Q: How does an antibody grip a mostly helical surface where greasy side chains lie among acids and bases, so that covering one may mean burying a charge? The target is an ATP-cone domain-containing protein from Clostridiaceae.

Target sequence: MKIIKKDGRIQDLEVEKIKNSIWGASKDSNTIINESDLKILTNRVIKIVTEIRGRDGITSSYEVQAIIIESLYKDGFKRIANAYLRY

Starting antibody Fv: VH: EVQLLESGGGLVQPGGSLRLSCAASGFKDYIFLMAWVRQAPGKGLEWVSRIFGFALTTHYADSVKGRFTISRDNSKNTLYLQMNSLRAEDTAVYYCAGVELKFSPESDKFEFTGADHWGQGTLVTVSS VL: DIQMTQSPSSLSASVGDRVTITCRASQSEIYFFAWYQQKPGKAPKLLIYKASNLHTGVPSRFSGSGSGTEFSLTISGLQPDDFATYYCQQLDFEPSTFGQGTKVEIK

Computed backbone of the complex, before any changes:
Amino acid sequence: MKIIKKDGRIQDLEVEKIKNSIWGASKDSNTIINESDLKILTNRVIKIVTEIRGRDGITSSYEVQAIIIESLYKDGFKRIANAYLRY
Amino acid sequence: EVQLLESGGGLVQPGGSLRLSCAASGFKDYIFLMAWVRQAPGKGLEWVSRIFGFALTTHYADSVKGRFTISRDNSKNTLYLQMNSLRAEDTAVYYCAGVELKFSPESDKFEFTGADHWGQGTLVTVSS
Amino acid sequence: DIQMTQSPSSLSASVGDRVTITCRASQSEIYFFAWYQQKPGKAPKLLIYKASNLHTGVPSRFSGSGSGTEFSLTISGLQPDDFATYYCQQLDFEPSTFGQGTKVEIK
């Protein structure tokens, strides 16, 4: 799976970067997220992207972040989800 | 540009069912959520139900919970509202509304503008 | 649910007037706050988002302000096209809620 970054570069989609992005948003929102929930969220994001684009497809940073936001709302992490939204 | 077109409204007896559709076209950015908003004759706006772009979560106003079901078919870019057990107080114009999620390069964050896209509405009348 | 209370419920004004509509929320921490204009038989039209940002294509005579629980919409130099009903909305808490509306009528 490849990802188009915000600056137009194409990279491999790295699971650890998704996890770190959610962890950073947790800290920015002063909301605790445990490792188990973080793993579940990260795996859901990868599953959804793969279902949409296929295993060998190309996604974008916009699409991945939108899926993260919806997944956080689904699991009740509204404050973390809002850290991705501009105020 | 962006167009939302509702259909499926009409006259129905109490206890009956209707299915509303909203065809969407012309979106340039990711559709963050879509919603049904209704307006009873001479009354204000009421947020009825919403669904996120990947359909991971839905929400319903208490007045319709258990009777209405929101769904979307992303392959057809169409939003639906299945309305069951209809009551006289459900009589309203039903609007489809959409919210796009836009990226701001200045802040390096996503932004949405509220419900910036609306259809023309479809009238549902629930009467004996 | 968050109650959104608009004041006044209606007003009469002349072309060229400055009018201000207020909206009070029953809770604070509202960041996704919007104003809409609606004319008879038409869908609502977004005017202002995030309390003070003018939506694309909206005339600069419209302005919004406020934070927390108190929000205002101001029309400076009212035009014939501005006679309509105006609604506030919060999008932070589920369900999203609208104010009851403010009808702006020609004097």

A: It must match both shape and polarity. Every structure and outcome here is a computed prediction, untested by experiment. Numbering is sequential along each chain; binder residues carry VH or VL, and the rest are the target's.

Q: What does G to A at position 53 of VH do? This CDR-H2 glycine hydrogen-bonds to E70 through its backbone.

A: The modelled interface improves, and this candidate becomes the working design. The E70 bond persists and VH Y30 gains a backbone bond to Y62, though VH D108 loses its salt bridge with K6. Alanine may steady the loop by restricting its backbone.

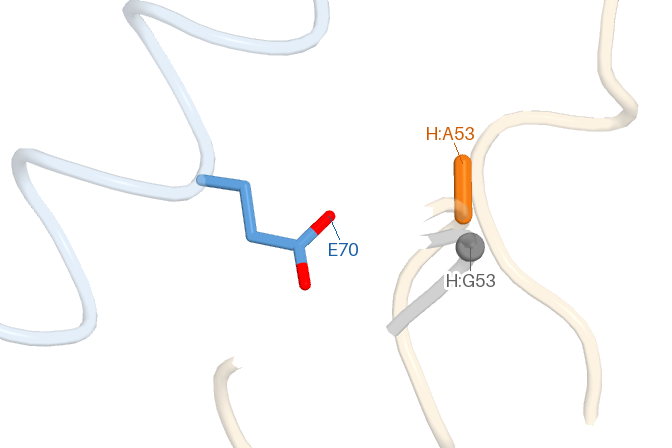
VH G to A at position 53 beside E70, with the old side chain gray, the new orange and target residues blue, as in all close-ups. The close-ups each come from a single predicted structure, whose polar contacts are dashed; the text counts only contacts that most of the models share.

Q: What about L to D at position 56 with F to Y at position 103, both in VH? The leucine touches I48, E70, S71 and K74, its backbone bonding to E70; the CDR-H3 phenylalanine touches K6.

A: The predicted loss is large, and the pair is dropped. No reliable binding arrangement emerges. A carboxylate beside E70 could be repelled, but neither substitution is isolated.

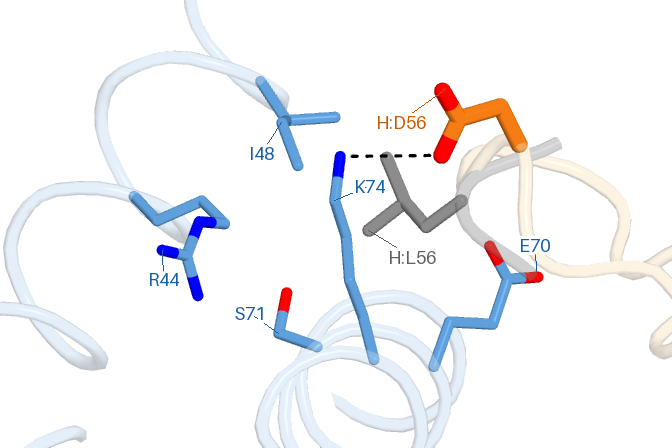
VH L to D at position 56, with I48, E70, S71 and K74.

Q: And F to R at position 54 of VH? The ring lies against I52, A66, I67 and E70, and the backbone bonds to E70.

A: This candidate is far less likely to bind, by the model, which cannot place it with confidence. Arginine probably suits this largely nonpolar patch poorly, despite the nearby acid.

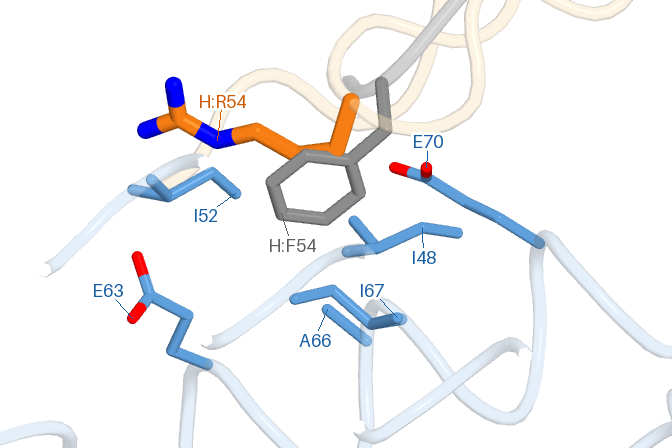
VH F to R at position 54, near I52, A66, I67 and E70.

Q: Suppose VH takes F to L at position 54, on that same patch, and L to M at position 101, where the leucine touches and backbone-bonds to Y62?

A: The modelled interface deteriorates sharply, leaving no dependable pose. Both substitutions stay hydrophobic, so shape may matter, though either could be responsible.

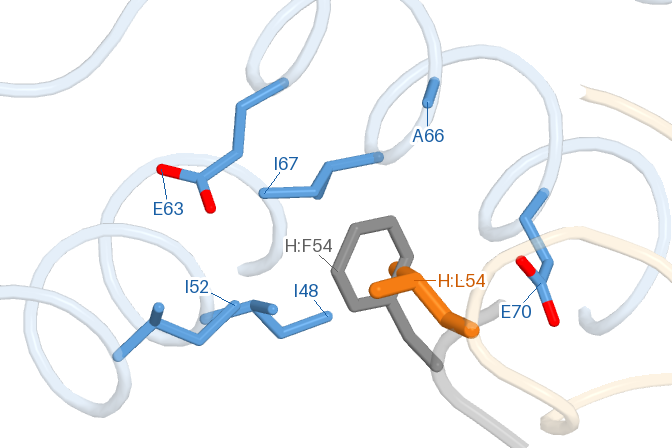
VH F to L at position 54, near I52, A66, I67 and E70.

Q: How does F to N at position 52 of VH fare? The ring rests against E70 and Y73.

A: It is predicted to be very damaging. The complex is too uncertain for contacts to reveal why asparagine fits badly.

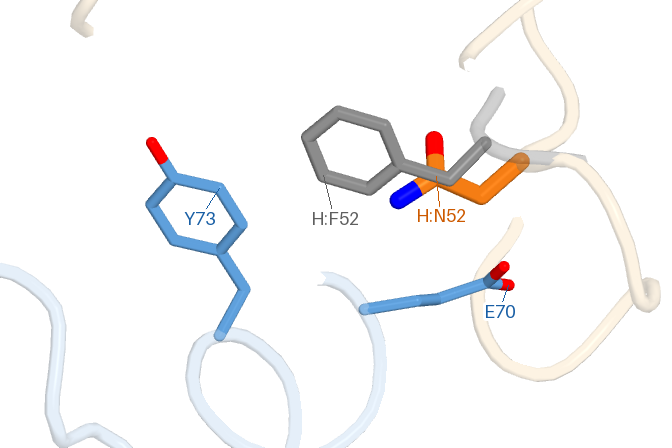
VH F to N at position 52, with E70 and Y73.

Q: In CDR-H1, what about F to Y at position 32 of VH, whose ring meets A66 and I69?

A: A large predicted loss follows. Tyrosine keeps I69 but trades A66 for Y73. Its hydroxyl may be awkward to accommodate, although that shift hardly explains so large an effect.

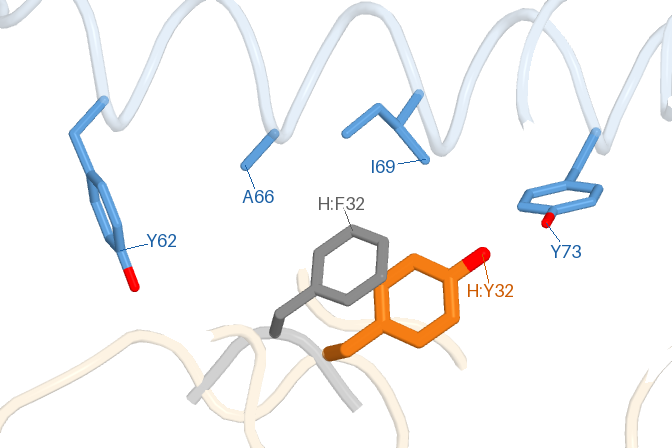
VH F to Y at position 32, with A66, I69 and Y73.

Q: And F to W at position 32 of VH, starting from those same A66 and I69 contacts?

A: That is predicted to be harmful, so phenylalanine stays. Tryptophan touches I69 and E70, and VH Y30 loses its bond to Y62. Both replacements give up A66, suggesting phenylalanine sits best, but bulk alone cannot explain why tyrosine fares worse.

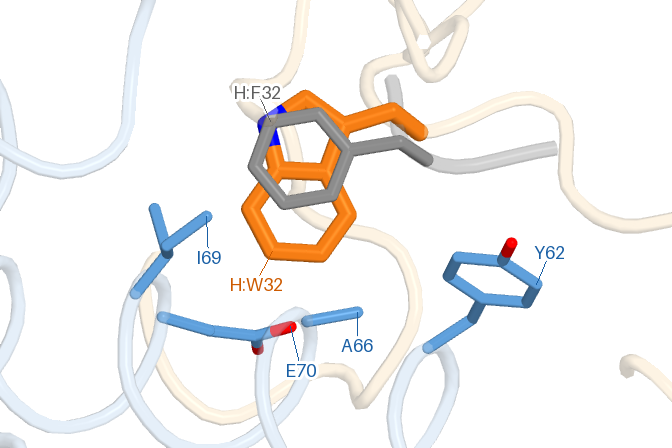
VH F to W at position 32, with A66, I69 and E70.

Q: What of F to S at position 54 of VH, where the ring covers I52, A66, I67 and E70?

A: The modelled interface deteriorates. Serine adds a hydrogen bond to E70 but abandons the nonpolar patch, and VH A53 and VH A55 lose their backbone bonds to E70. The new bond apparently cannot replace the ring's packing.

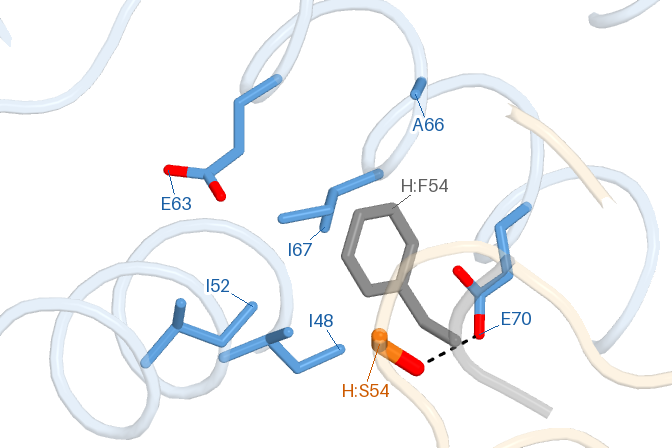
VH F to S at position 54, near I52, A66, I67 and E70.

Q: Consider F to L at position 54 with A to M at position 55, both in VH. Each old residue backbone-bonds to E70, and the ring covers the I52 patch.

A: The pair is predicted to be severely damaging, with no trustworthy pose. Suspicion falls on the leucine, shared with an earlier pair, but it never appears alone. The contacts leave unexplained why serine costs less.

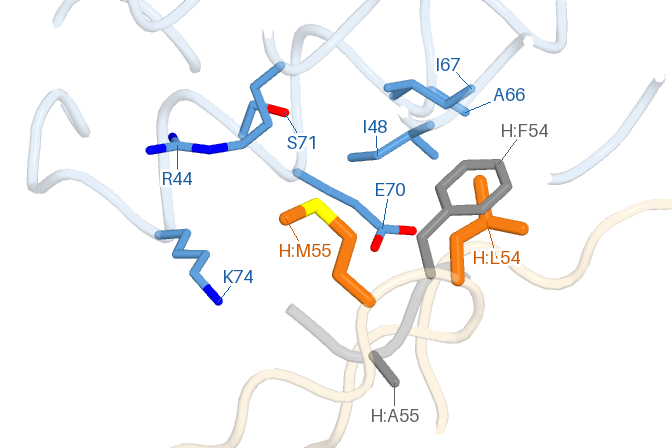
VH F to L at position 54 and A to M at position 55, with I48, A66, I67 and E70.

Q: What happens with F to Q at position 103 and K to R at position 109 of VH? The phenylalanine touches K6; the lysine only grazes Q65, A83 and Y84.

A: There is a predicted gain, and both substitutions enter the working design. Glutamine still touches K6. Arginine forms a salt bridge with D28, bonds to the A83 backbone and lies against Y84 and Y87. Its flat guanidinium can serve several partners at once, a plausible benefit, though glutamine may contribute too.

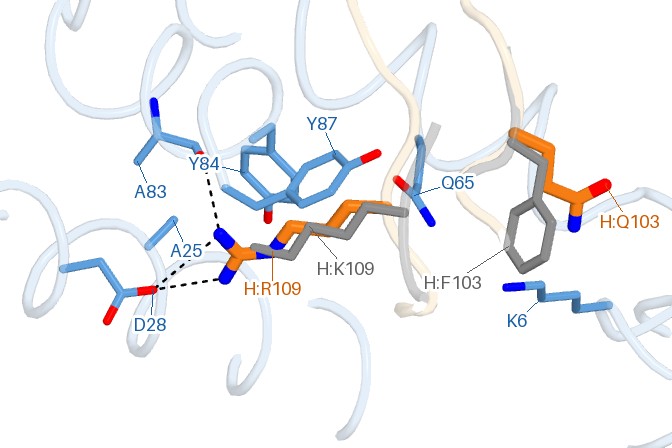
VH K to R at position 109 and F to Q at position 103, with K6, D28, A83, Y84 and Y87.

Q: Then what does R to V at position 109 of VH do, given those links to D28, A83, Y84 and Y87?

A: Binding becomes less likely, by the model, so arginine stays. Valine retains only Y87, which suggests that reach and polar bonding matter here.

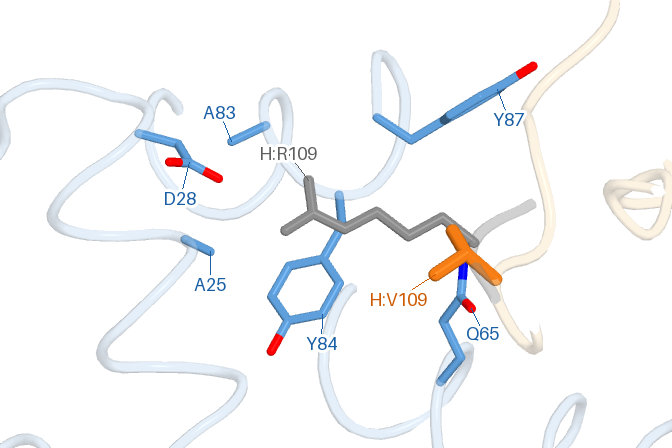
VH R to V at position 109, with D28, A83, Y84 and Y87.

Q: How about A to V at position 55 of VH with F to L at position 93 of VL? The alanine now just brushes E70, and the CDR-L3 phenylalanine brushes K78.

A: Together they are predicted to be harmful and are discarded. Valine touches E70 and K74 and backbone-bonds to E70, while leucine stays marginal. However, VH L56 loses I48 and its own E70 bond. Valine may displace its neighbour, though the VL substitution could also matter.

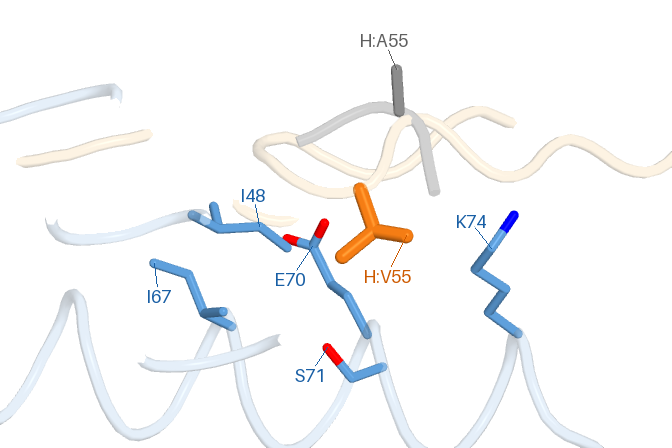
VH A to V at position 55, with I48, E70 and K74, the old binder overlaid on the new pose.

Q: And A to K at position 53 with F to H at position 110, both in VH? The alanine backbone-bonds to E70; the ring contacts S61, Y62 and Q65.

A: The modelled interface deteriorates greatly. Lysine keeps the backbone bond without gaining a salt bridge. Histidine keeps Y62 and hydrogen-bonds to Q65 but loses S61, while VH Y30 leaves E63. Either substitution might disturb the fit.

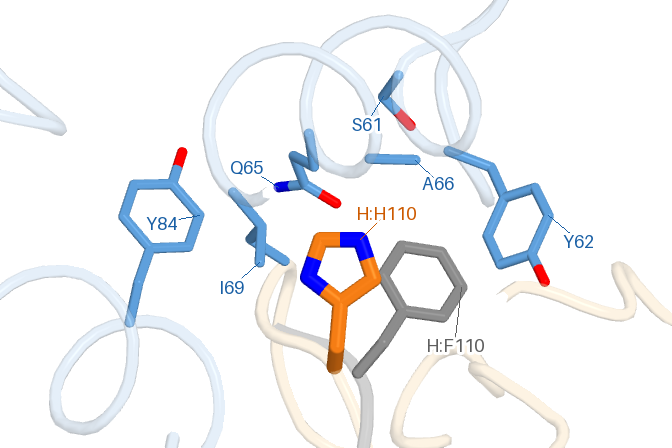
VH F to H at position 110, with S61, Y62 and Q65.

Q: What about Y to R at position 30 of VH? The tyrosine touches and hydrogen-bonds to E63, and its backbone bonds to Y62.

A: It is predicted to be tolerated, without advantage, so the working design stands. Arginine keeps the Y62 bond but loses E63. New contacts elsewhere, including VH L101 with L85, may compensate.

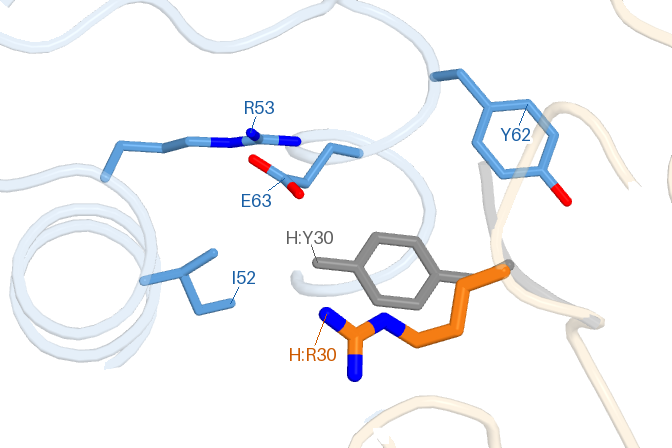
VH Y to R at position 30, with Y62 and E63.

Q: How does E to Y at position 111 of VH compare? The glutamate lies against Y87.

A: The prediction is essentially unchanged, and glutamate is retained. Tyrosine merely skims L85, and VH F110 gains a backbone bond with Y84. This side chain seems to contribute little.

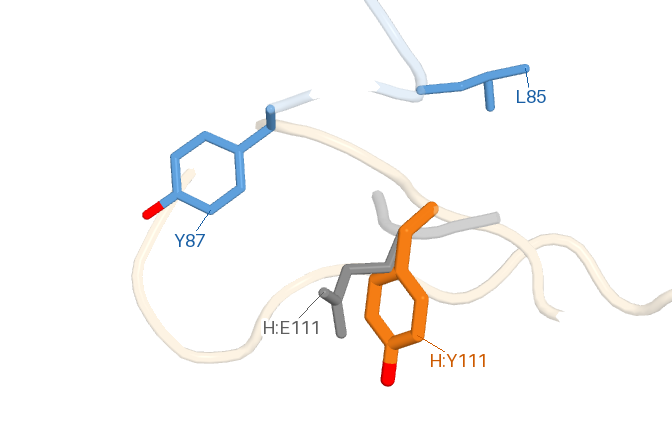
VH E to Y at position 111, with L85 and Y87.

Q: What of F to S at position 52 of VH with Y to L at position 31 of VL? The phenylalanine meets E70 and Y73; the CDR-L1 tyrosine touches R86 and bonds to its backbone.

A: The pair is predicted to be harmless but no better, and is not kept. Serine touches and hydrogen-bonds to E70, while leucine meets Y87. Despite the asparagine result, a ring at VH position 52 appears dispensable, at least in this pairing.

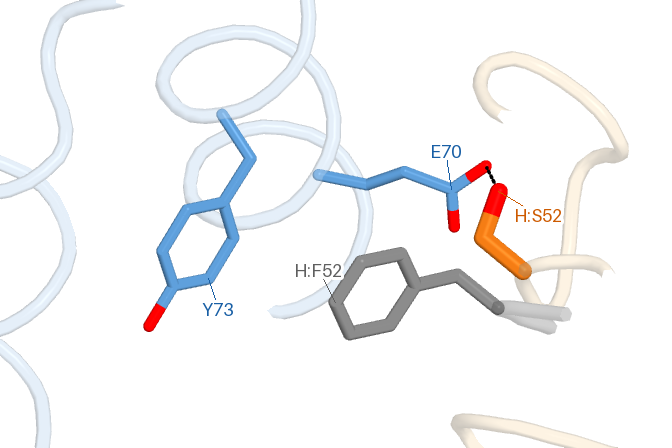
VH F to S at position 52, with E70 and Y73.

Q: Which design comes out best overall?

A: It carries G to A at position 53, F to Q at position 103 and K to R at position 109, all in VH. By the model it is far more likely to bind than the start, with a moderately confident interface.

Final design: VH: EVQLLESGGGLVQPGGSLRLSCAASGFKDYIFLMAWVRQAPGKGLEWVSRIFAFALTTHYADSVKGRFTISRDNSKNTLYLQMNSLRAEDTAVYYCAGVELKQSPESDRFEFTGADHWGQGTLVTVSS VL: DIQMTQSPSSLSASVGDRVTITCRASQSEIYFFAWYQQKPGKAPKLLIYKASNLHTGVPSRFSGSGSGTEFSLTISGLQPDDFATYYCQQLDFEPSTFGQGTKVEIK

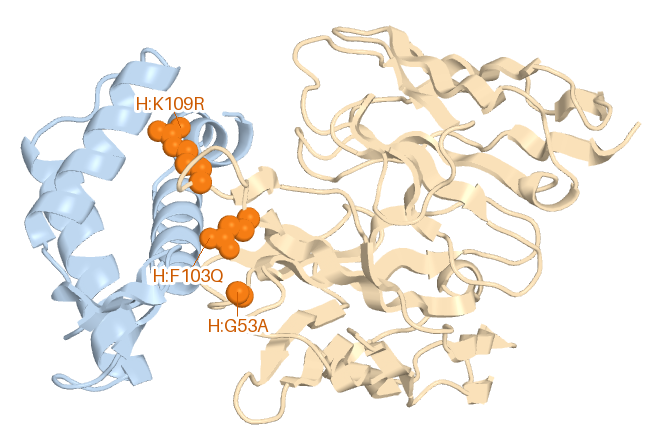
The whole final complex, target pale blue and binder pale orange, with side chains differing from the start as orange spheres.

Q: What does this target want from a binder?

A: The predictions favor a CDR-H2 backbone that hydrogen-bonds to E70, with alanine at VH position 53 and hydrophobic cover alongside: VH F54 over I52, A66 and I67, and VH F32 against A66 and I69. They also favor VH R109 reaching D28 and the A83 backbone. VH L56 against I48 and VH F110 against Y62 are worth keeping, though their replacements appear only in pairs. VH positions 30 and 111 look more permissive.

In VH, the predictions argue against arginine or serine at 54, tyrosine or tryptophan at 32, asparagine at 52 and valine at 109, and less certainly against leucine at 54 or an acid at 56.